The target was an ABM domain-containing protein with the sequence MAIVIKFKHSNFTETKYLEAIKKLQDAGQGNPKGRSYHVCYGNNNEVDILDVWESMEDFEAFGEILIPILNSMEVKLGVPDIQNIFGIIKGY

The starting design was a 79-residue minibinder with the sequence SSNLTSKELYEALVADLKKMTRFHHRMFRRLKRKIKEAKENGGPEAEIQHYKVALNAYISQYKSNRKDAIEAIRKVAAQ

Predicted structure:
């Protein structure tokens, strides 16, 4: 079942986000298996993340790479809000 | 309205703590299983270390987040 995940990280700036993206890319995880959509939004001093994953298993496997990277930057994951997706309508 | 009563805020914080706890324990179980399976199947040491590093990172995140969540609940409950 496809899922949507919203994260409210703490201590997560746009600069740290871009650094995390670079570290993920260097680890071969710039486009991780099963993440079909990724949005970073908010303001540059405190960003939020919205992800679409094809399965919980794919998200969990990605977490193996992500969480050590977030720890290295003192970014806290917070409480993930995980919900089932009943449909997706893509824009142009 | 966007304003919560103290009771509603307390209940939301407790619910968030429960969700976070379930998520982290799911990840602990997954990673412990992966370590066990890798050892039993003779997997490379690098694979075992990968799972151990991830498990330790999740434990660190959980401990920090749980401490903050409990403190927030205590402050609201002290009103």
């Amino acid at each position: 079942m496809a899922i949507v995940i919203k994260f409210k990280h703490s201590n997560f700036t746009e600069t740290k986000y871009l650094e995390a993206i670079k570290k993920l890319q260097d680890a071969g995880q710039g486009n991780p298996k099963g993440r079909s959509y990724h949005v970073c939004y908010g303001n540059n001093n405190e960003v939020d993340i919205l992800d679409v994953w094809e399965s919980m298993e794919d998200f969990e496997a990605f977490g193996e790479i992500l969480i050590p990277i977030l720890n290295s930057m003192e970014v806290k994951l917070g409480v993930p809000d995980i919900q089932n997706i009943f449909g997706i309508i893509k824009g142009y | 309205s966007s304003n919560l009563t103290s009771k509603e805020l307390y209940e939301a914080l407790v619910a968030d703590l429960k969700k976070m706890t379930r998520f982290h324990h799911r990840m602990f179980r997954r990673l412990k299983r992966k370590i066990k399976e890798a050892k039993e199947n003779g997997g490379p040491e690098a694979e075992i270390q990968h799972y151990k590093v991830a498990l330790n990172a999740y434990i660190s995140q959980y401990k920090s987040n749980r401490k903050d969540a409990i403190e927030a609940i205590r402050k609201v409950a002290a009103q």

Every structure and every verdict on binding came from prediction, not measurement.

The first round combined the binder mutations D16M, A57W and Y58F. D16 had grazed target V79, A57 had rested against target I67 and P68 with a backbone hydrogen bond to N71, and Y58 had covered target G63 and I67. Predicted binding was weaker, and the starting design remained the running best. M16 made no lasting contact, W57 and F58 both reached target I67 and L77, and the binder shifted, pulling its L31 and Y51 off target E64. The bulk of W57 may have forced this movement.

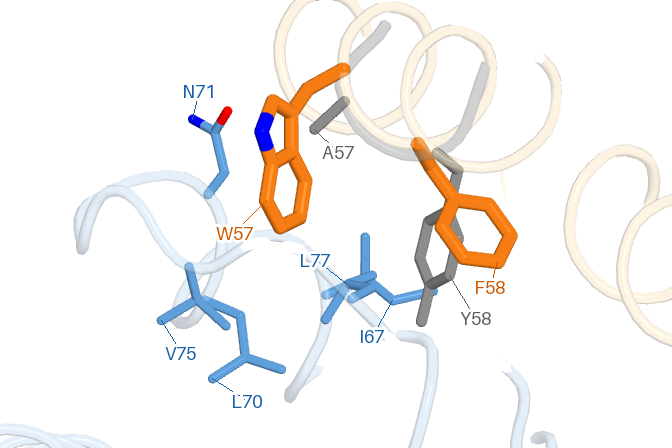
A57W and Y58F near target I67, L70, N71 and L77, with the old binder superimposed on the new pose, old side chains in gray, new ones in orange and target residues in blue. The close-ups each come from a single predicted structure, whose polar contacts are dashed; only those that persist from model to model count as bonds in the text.

The second round introduced D16T, K34E and S60R. Binder D16 and S60 had only brushed target V79 and N71, respectively, and K34 had no regular partner. By the model, the variant was far less likely to bind. It could not be placed reliably, leaving no contacts to interpret, although a glutamate near the target's acidic helix may have been repelled.

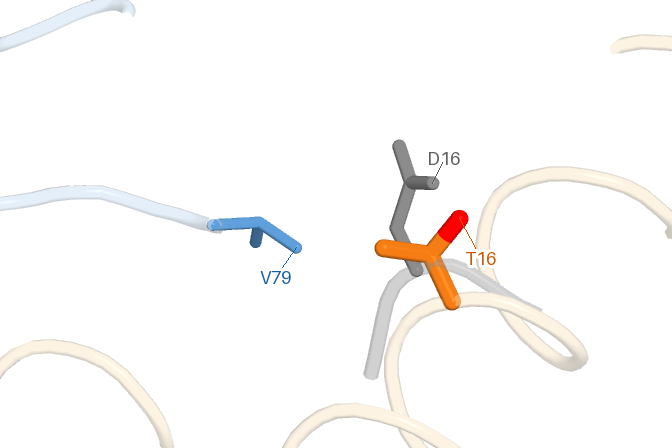
D16T beside target V79, overlaid on the earlier pose.

F23V, A54H and S64Q followed in round three. On the target, M56, F59, L77 and P80 had surrounded binder F23, while E64 had touched binder A54 and K76 had hydrogen-bonded to binder S64. The set was predicted to be strongly deleterious, and no dependable complex emerged. Valine may have underfilled the hydrophobic patch, or histidine may have crowded a space suited to alanine.

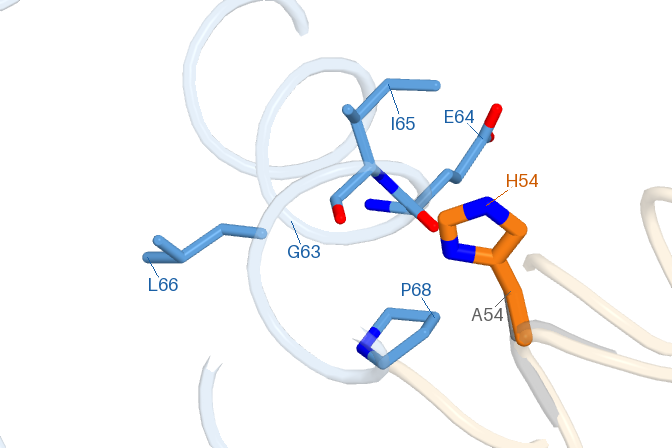
A54H near target G63, E64, I65 and P68, overlaid on the earlier pose.

Round four tested R26F, A57F and S60Q. Binder R26 had lain against target M56 and formed a salt bridge with E60, whereas binder A57 and S60 had faced the target's I67 to N71 stretch. Predicted binding was much weaker. The binder's position became uncertain, plausibly through loss of the charge pair, added bulk at position 57, or both.

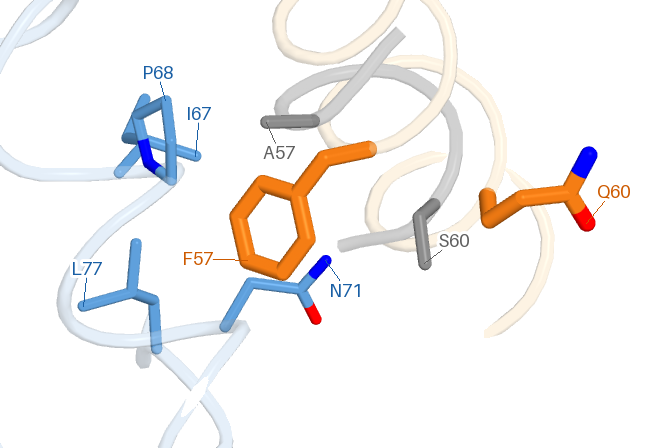
A57F and S60Q with target I67, P68, N71 and L77.

In round five, R30K and L31I accompanied A57W. Binder R30 had formed salt bridges with target E57, E60 and E64, binder L31 had touched that same E64, and A57 had adjoined target I67 and P68. The model made this variant much less likely to bind and gave it no trustworthy orientation. Lysine kept the charge but lacked arginine's broad hydrogen-bonding group, which may have compounded crowding by the tryptophan.

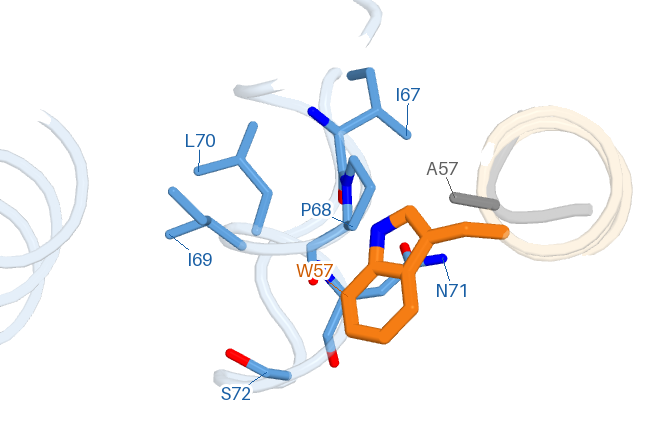
A57W among target I67, P68, L70 and N71, overlaid on the earlier pose.

Round six made the single mutation R30F, replacing the arginine that had bridged target E57, E60 and E64. It was predicted to be highly deleterious, and the starting design was again retained. No reliable arrangement was found, which suggested that the glutamate cluster needed a positive partner that an uncharged ring could not replace.

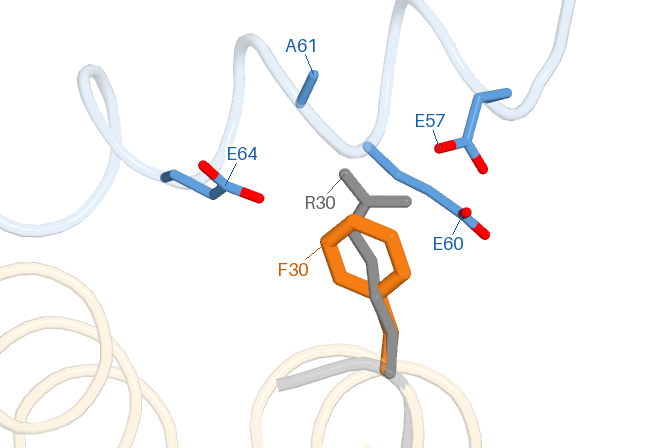
R30F facing target E57, E60, A61 and E64, overlaid on the earlier pose.

The seventh round brought together K34L, Y51K and S60L. Binder Y51 had leaned on target E64, S60 had skimmed target N71, and K34 had been unengaged. Predicted binding was essentially unchanged, and the mutations were not kept. K51 formed a salt bridge with target E64, both leucines made only glancing contact, and binder F23 lost touch with target M56. An exposed charge pair often gains little over contact with water, which may explain the absence of benefit.

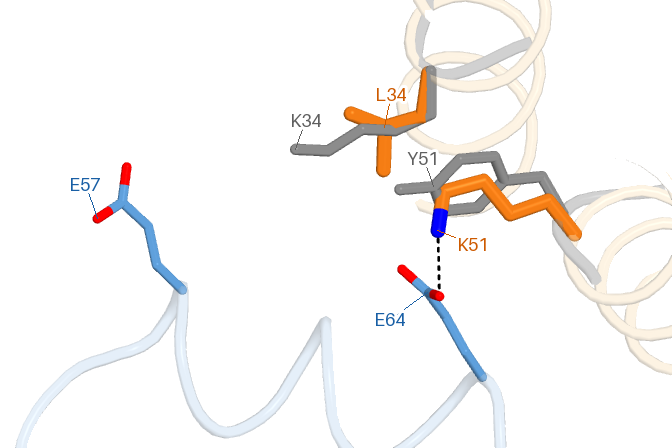
Y51K and K34L with target E57 and E64.

Round eight examined N65M, at a binder position in faint contact with target K76, L77 and G78. The mutation was predicted to be neutral and was set aside. Methionine settled more closely against target L77 and G78, so extra nonpolar contact at this edge apparently counted for little.

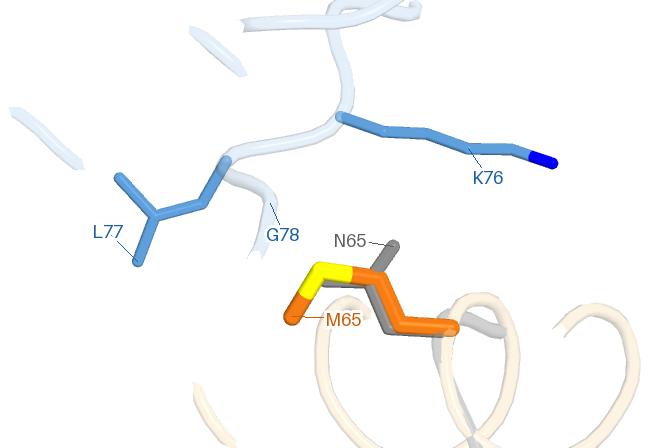
N65M beside target K76, L77 and G78.

Round nine combined D16Y, L31A and Y58W. Binder D16 had just reached target V79, L31 had met target E64, and Y58 had lain over target G63 and I67. Predicted binding was stronger, and the variant became the running best. Y16 now rested on target V79, and W58 added target L77 to the tyrosine's partners. Binder Q61 gained target I67, whereas A31 left the interface and F23 lost target M56. Fuller coverage of the target's hydrophobic loop was a likely cause, although no single mutation could be credited.

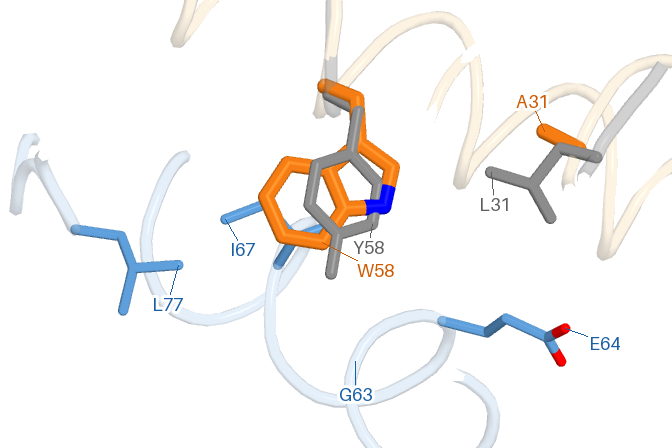
Y58W and L31A with target G63, E64, I67 and L77.

On this background, round ten tried A57V, W58Y and N65M. Binder A57 had contacted target I67, P68 and N71, W58 had spanned target G63, I67 and L77, and N65 had grazed target K76 and G78. The combination was far less likely to bind, by the model, and yielded no credible complex. Because Y58 and M65 had both been tolerated earlier, suspicion fell on the branched valine in the tight space at position 57.

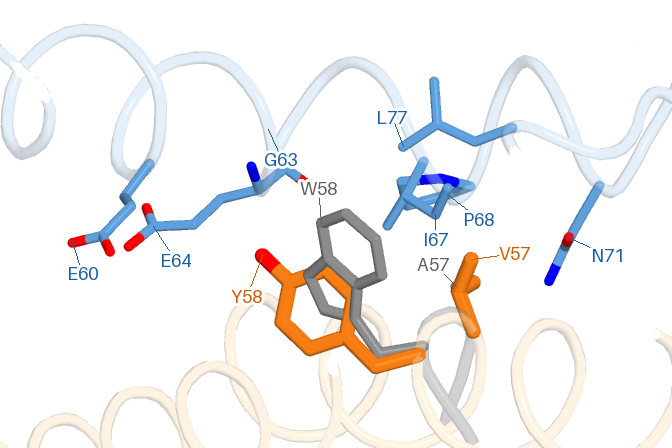
W58Y and A57V near target G63, I67, P68 and L77, overlaid on the earlier pose.

Round eleven introduced F23E alone, where the binder's ring had nestled among target F59, L77 and P80. Predicted binding became far weaker, and the mutation was discarded. The binder could no longer be positioned with confidence, probably because glutamate both removed the aromatic surface and brought a charge to a nonpolar patch.

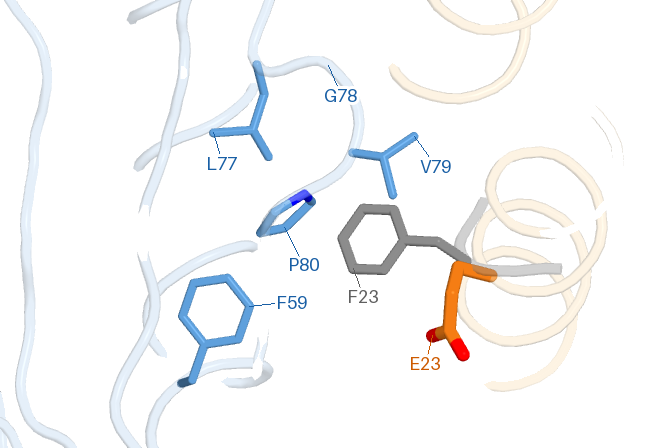
F23E among target F59, L77 and P80, overlaid on the earlier pose.

In round twelve, M20G removed a binder side chain that had lain against target V79. The mutation was predicted to be beneficial and was carried into the running best. G20 retained only a marginal contact with V79, and nothing new formed elsewhere. The contacts did not explain the gain, particularly as glycine usually destabilizes a helix.

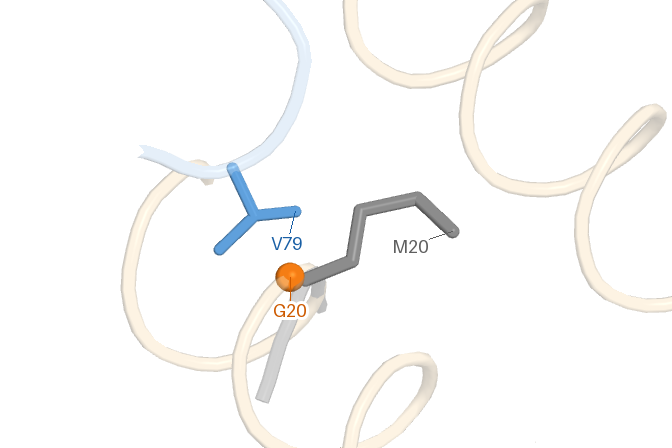
M20G beside target V79.

Round thirteen applied K19R, R30F and E40A. Binder K19 had rested on target V79, R30 had paired with target E57 and E64 while lying along E60, and binder E40 had made no consistent contact. By the model, binding was much less likely, and the set was dropped. No reliable structure resulted, and the sixth round pointed to R30F as the probable cause.

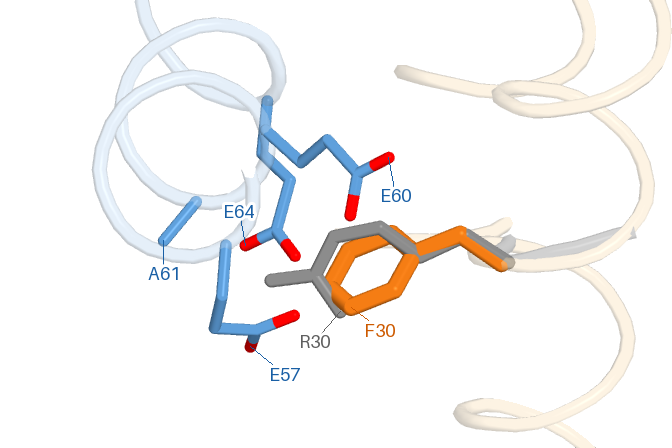
R30F near target E57, E60, A61 and E64, overlaid on the earlier pose.

Round fourteen joined K19R to F23W and A57L. Binder K19 had touched target V79, F23 had met target F59, L77 and P80, and A57 had abutted target I67, P68 and N71. Predicted binding was weaker, so the running best stood. R19 hydrogen-bonded to the backbone of target P80, and W23 gained target M56 and I82 but gave up L77. The backbone hydrogen bond from position 57 to target N71 disappeared, and binder H50, V53 and A54 lost their close packing. Leucine may have propped the second helix away from the target.

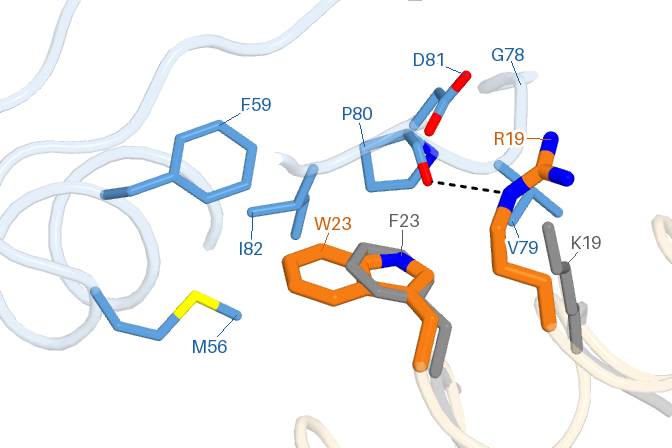
F23W and K19R with target M56, F59, V79, P80 and I82.

Round fifteen returned to R30F by itself, removing the running best's salt bridges from this position to target E57 and E64. The mutation was predicted to be severely deleterious and was not adopted. This time the complex could be inspected: F30 lay against target E60, A61 and E64, and binder H50 had lost its hold on E64. Covering the acidic patch was apparently no substitute for complementing its charge.

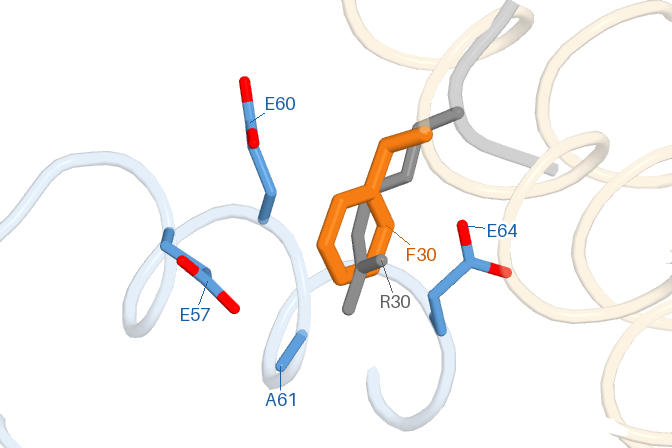
R30F with target E57, E60, A61 and E64.

Round sixteen isolated A57L, at the alanine that had fitted against target I67 and P68 and made a backbone hydrogen bond to N71. The variant was far less likely to bind, by the model, and was rejected. Leucine touched the same residues, but the hydrogen bond was gone. Binder H50 and V53 also parted from target E64 and P68, respectively, although F23 regained target M56. The larger side chain seemed to act as a wedge, consistent with the poorer predictions for every variant that enlarged this position.

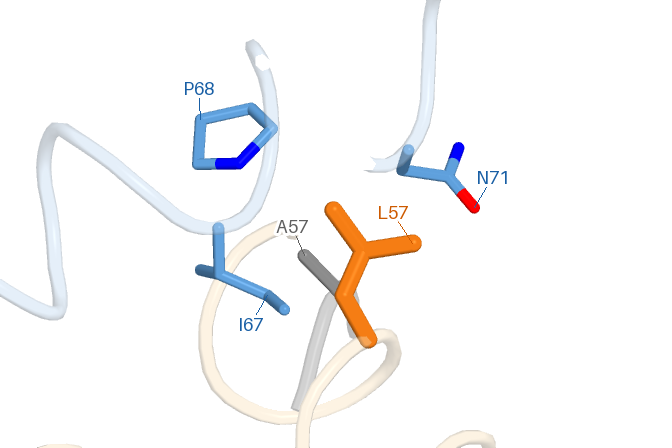
A57L against target I67, P68 and N71.

In round seventeen, Y51H replaced a binder ring that had leaned on target E64. Predicted binding stayed about level, and tyrosine was retained. H51 kept the contact and added a hydrogen bond to E64, but binder H50 lost its own bond to that glutamate, so one interaction had probably just been traded for another.

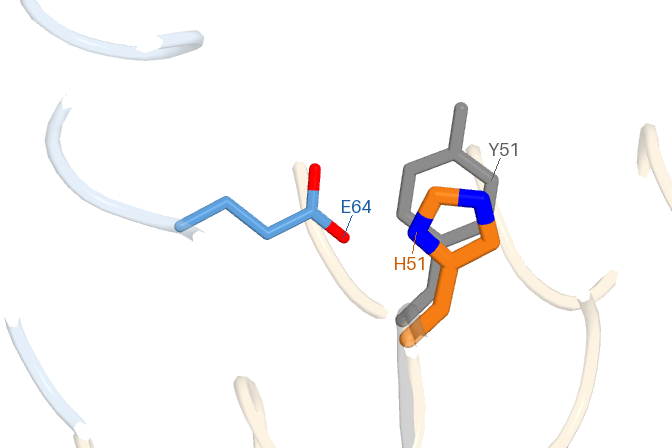
Y51H beside target E64.

Round eighteen tested K19R separately, where the binder's lysine had lain along target V79. The mutation was predicted to be neutral and was not carried forward. Arginine preserved that contact and hydrogen-bonded to the backbone of target P80, with no evident benefit. This suggested that the losses in rounds thirteen and fourteen had come from the accompanying mutations.

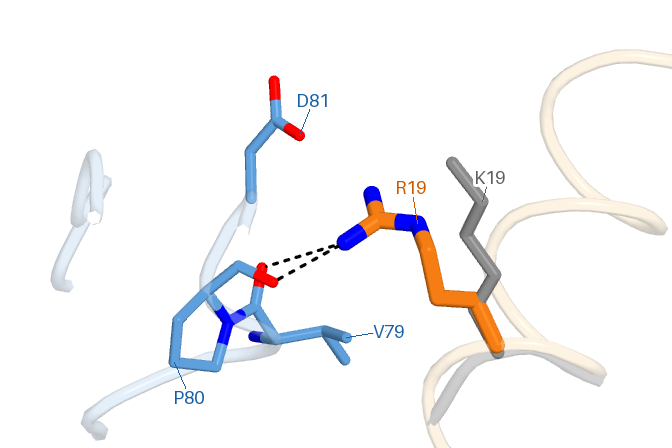
K19R with target V79, P80 and D81.

Round nineteen combined V53T, W58Y and Q61N. Binder V53 had touched target P68, and W58 had covered target G63, I67 and L77. Binder Q61 had rested on target I67 while hydrogen-bonding to N71 and the backbones of V75 and L77. By the model, the variant was less likely to bind, and the running best was kept. T53 still met target P68, and Y58 bonded to the backbone of target G63 but no longer reached L77. N61 lost the bonds to target N71 and V75, binder H50 left target E64, and the salt bridge from binder D68 to target K76 broke. Shorter reach at positions 58 and 61 was a plausible explanation.

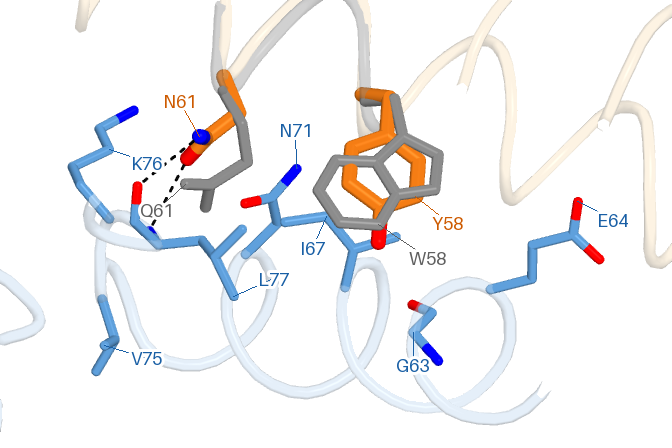
Q61N and W58Y with target G63, I67, N71, V75 and L77.

The best design overall arose in round twelve and carried D16Y, M20G, L31A and Y58W. Its predicted binding was far stronger than that of the starting design, and its interface was modelled with confidence. Its sequence was SSNLTSKELYEALVAYLKKGTRFHHRMFRRAKRKIKEAKENGGPEAEIQHYKVALNAWISQYKSNRKDAIEAIRKVAAQ

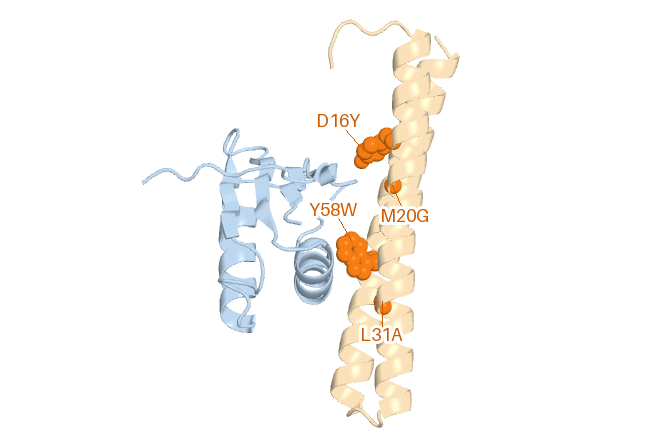
The whole final complex, with the target in pale blue, the binder in pale orange and the side chains that differ from the start as orange spheres.

Taken together, the predictions favored a binder that met the target's acidic helix with positive charge and its hydrophobic surface with aromatic rings. On the binder's first helix, this meant arginine at position 30 for target E57 and E64, accompanied by R26 at target E60, and phenylalanine at position 23 for target F59, L77 and P80. On the second helix, it meant a small alanine at position 57, close against target I67 and P68. Binder Q61 supplied hydrogen bonds to target N71 and the adjoining loop backbone, H50 engaged target E64, and S64 and D68 held target K76, although none of these was tested alone.

The predicted gains came from binder Y16 and W58, which covered target V79 and L77 and arrived as a set with A31, and from glycine at position 20, for reasons that remained unclear. Added contacts at binder positions 19, 51 and 65 made little difference. The predictions most clearly disfavored a negative charge at position 23, an uncharged ring in place of R30, and any of the larger side chains tried at position 57.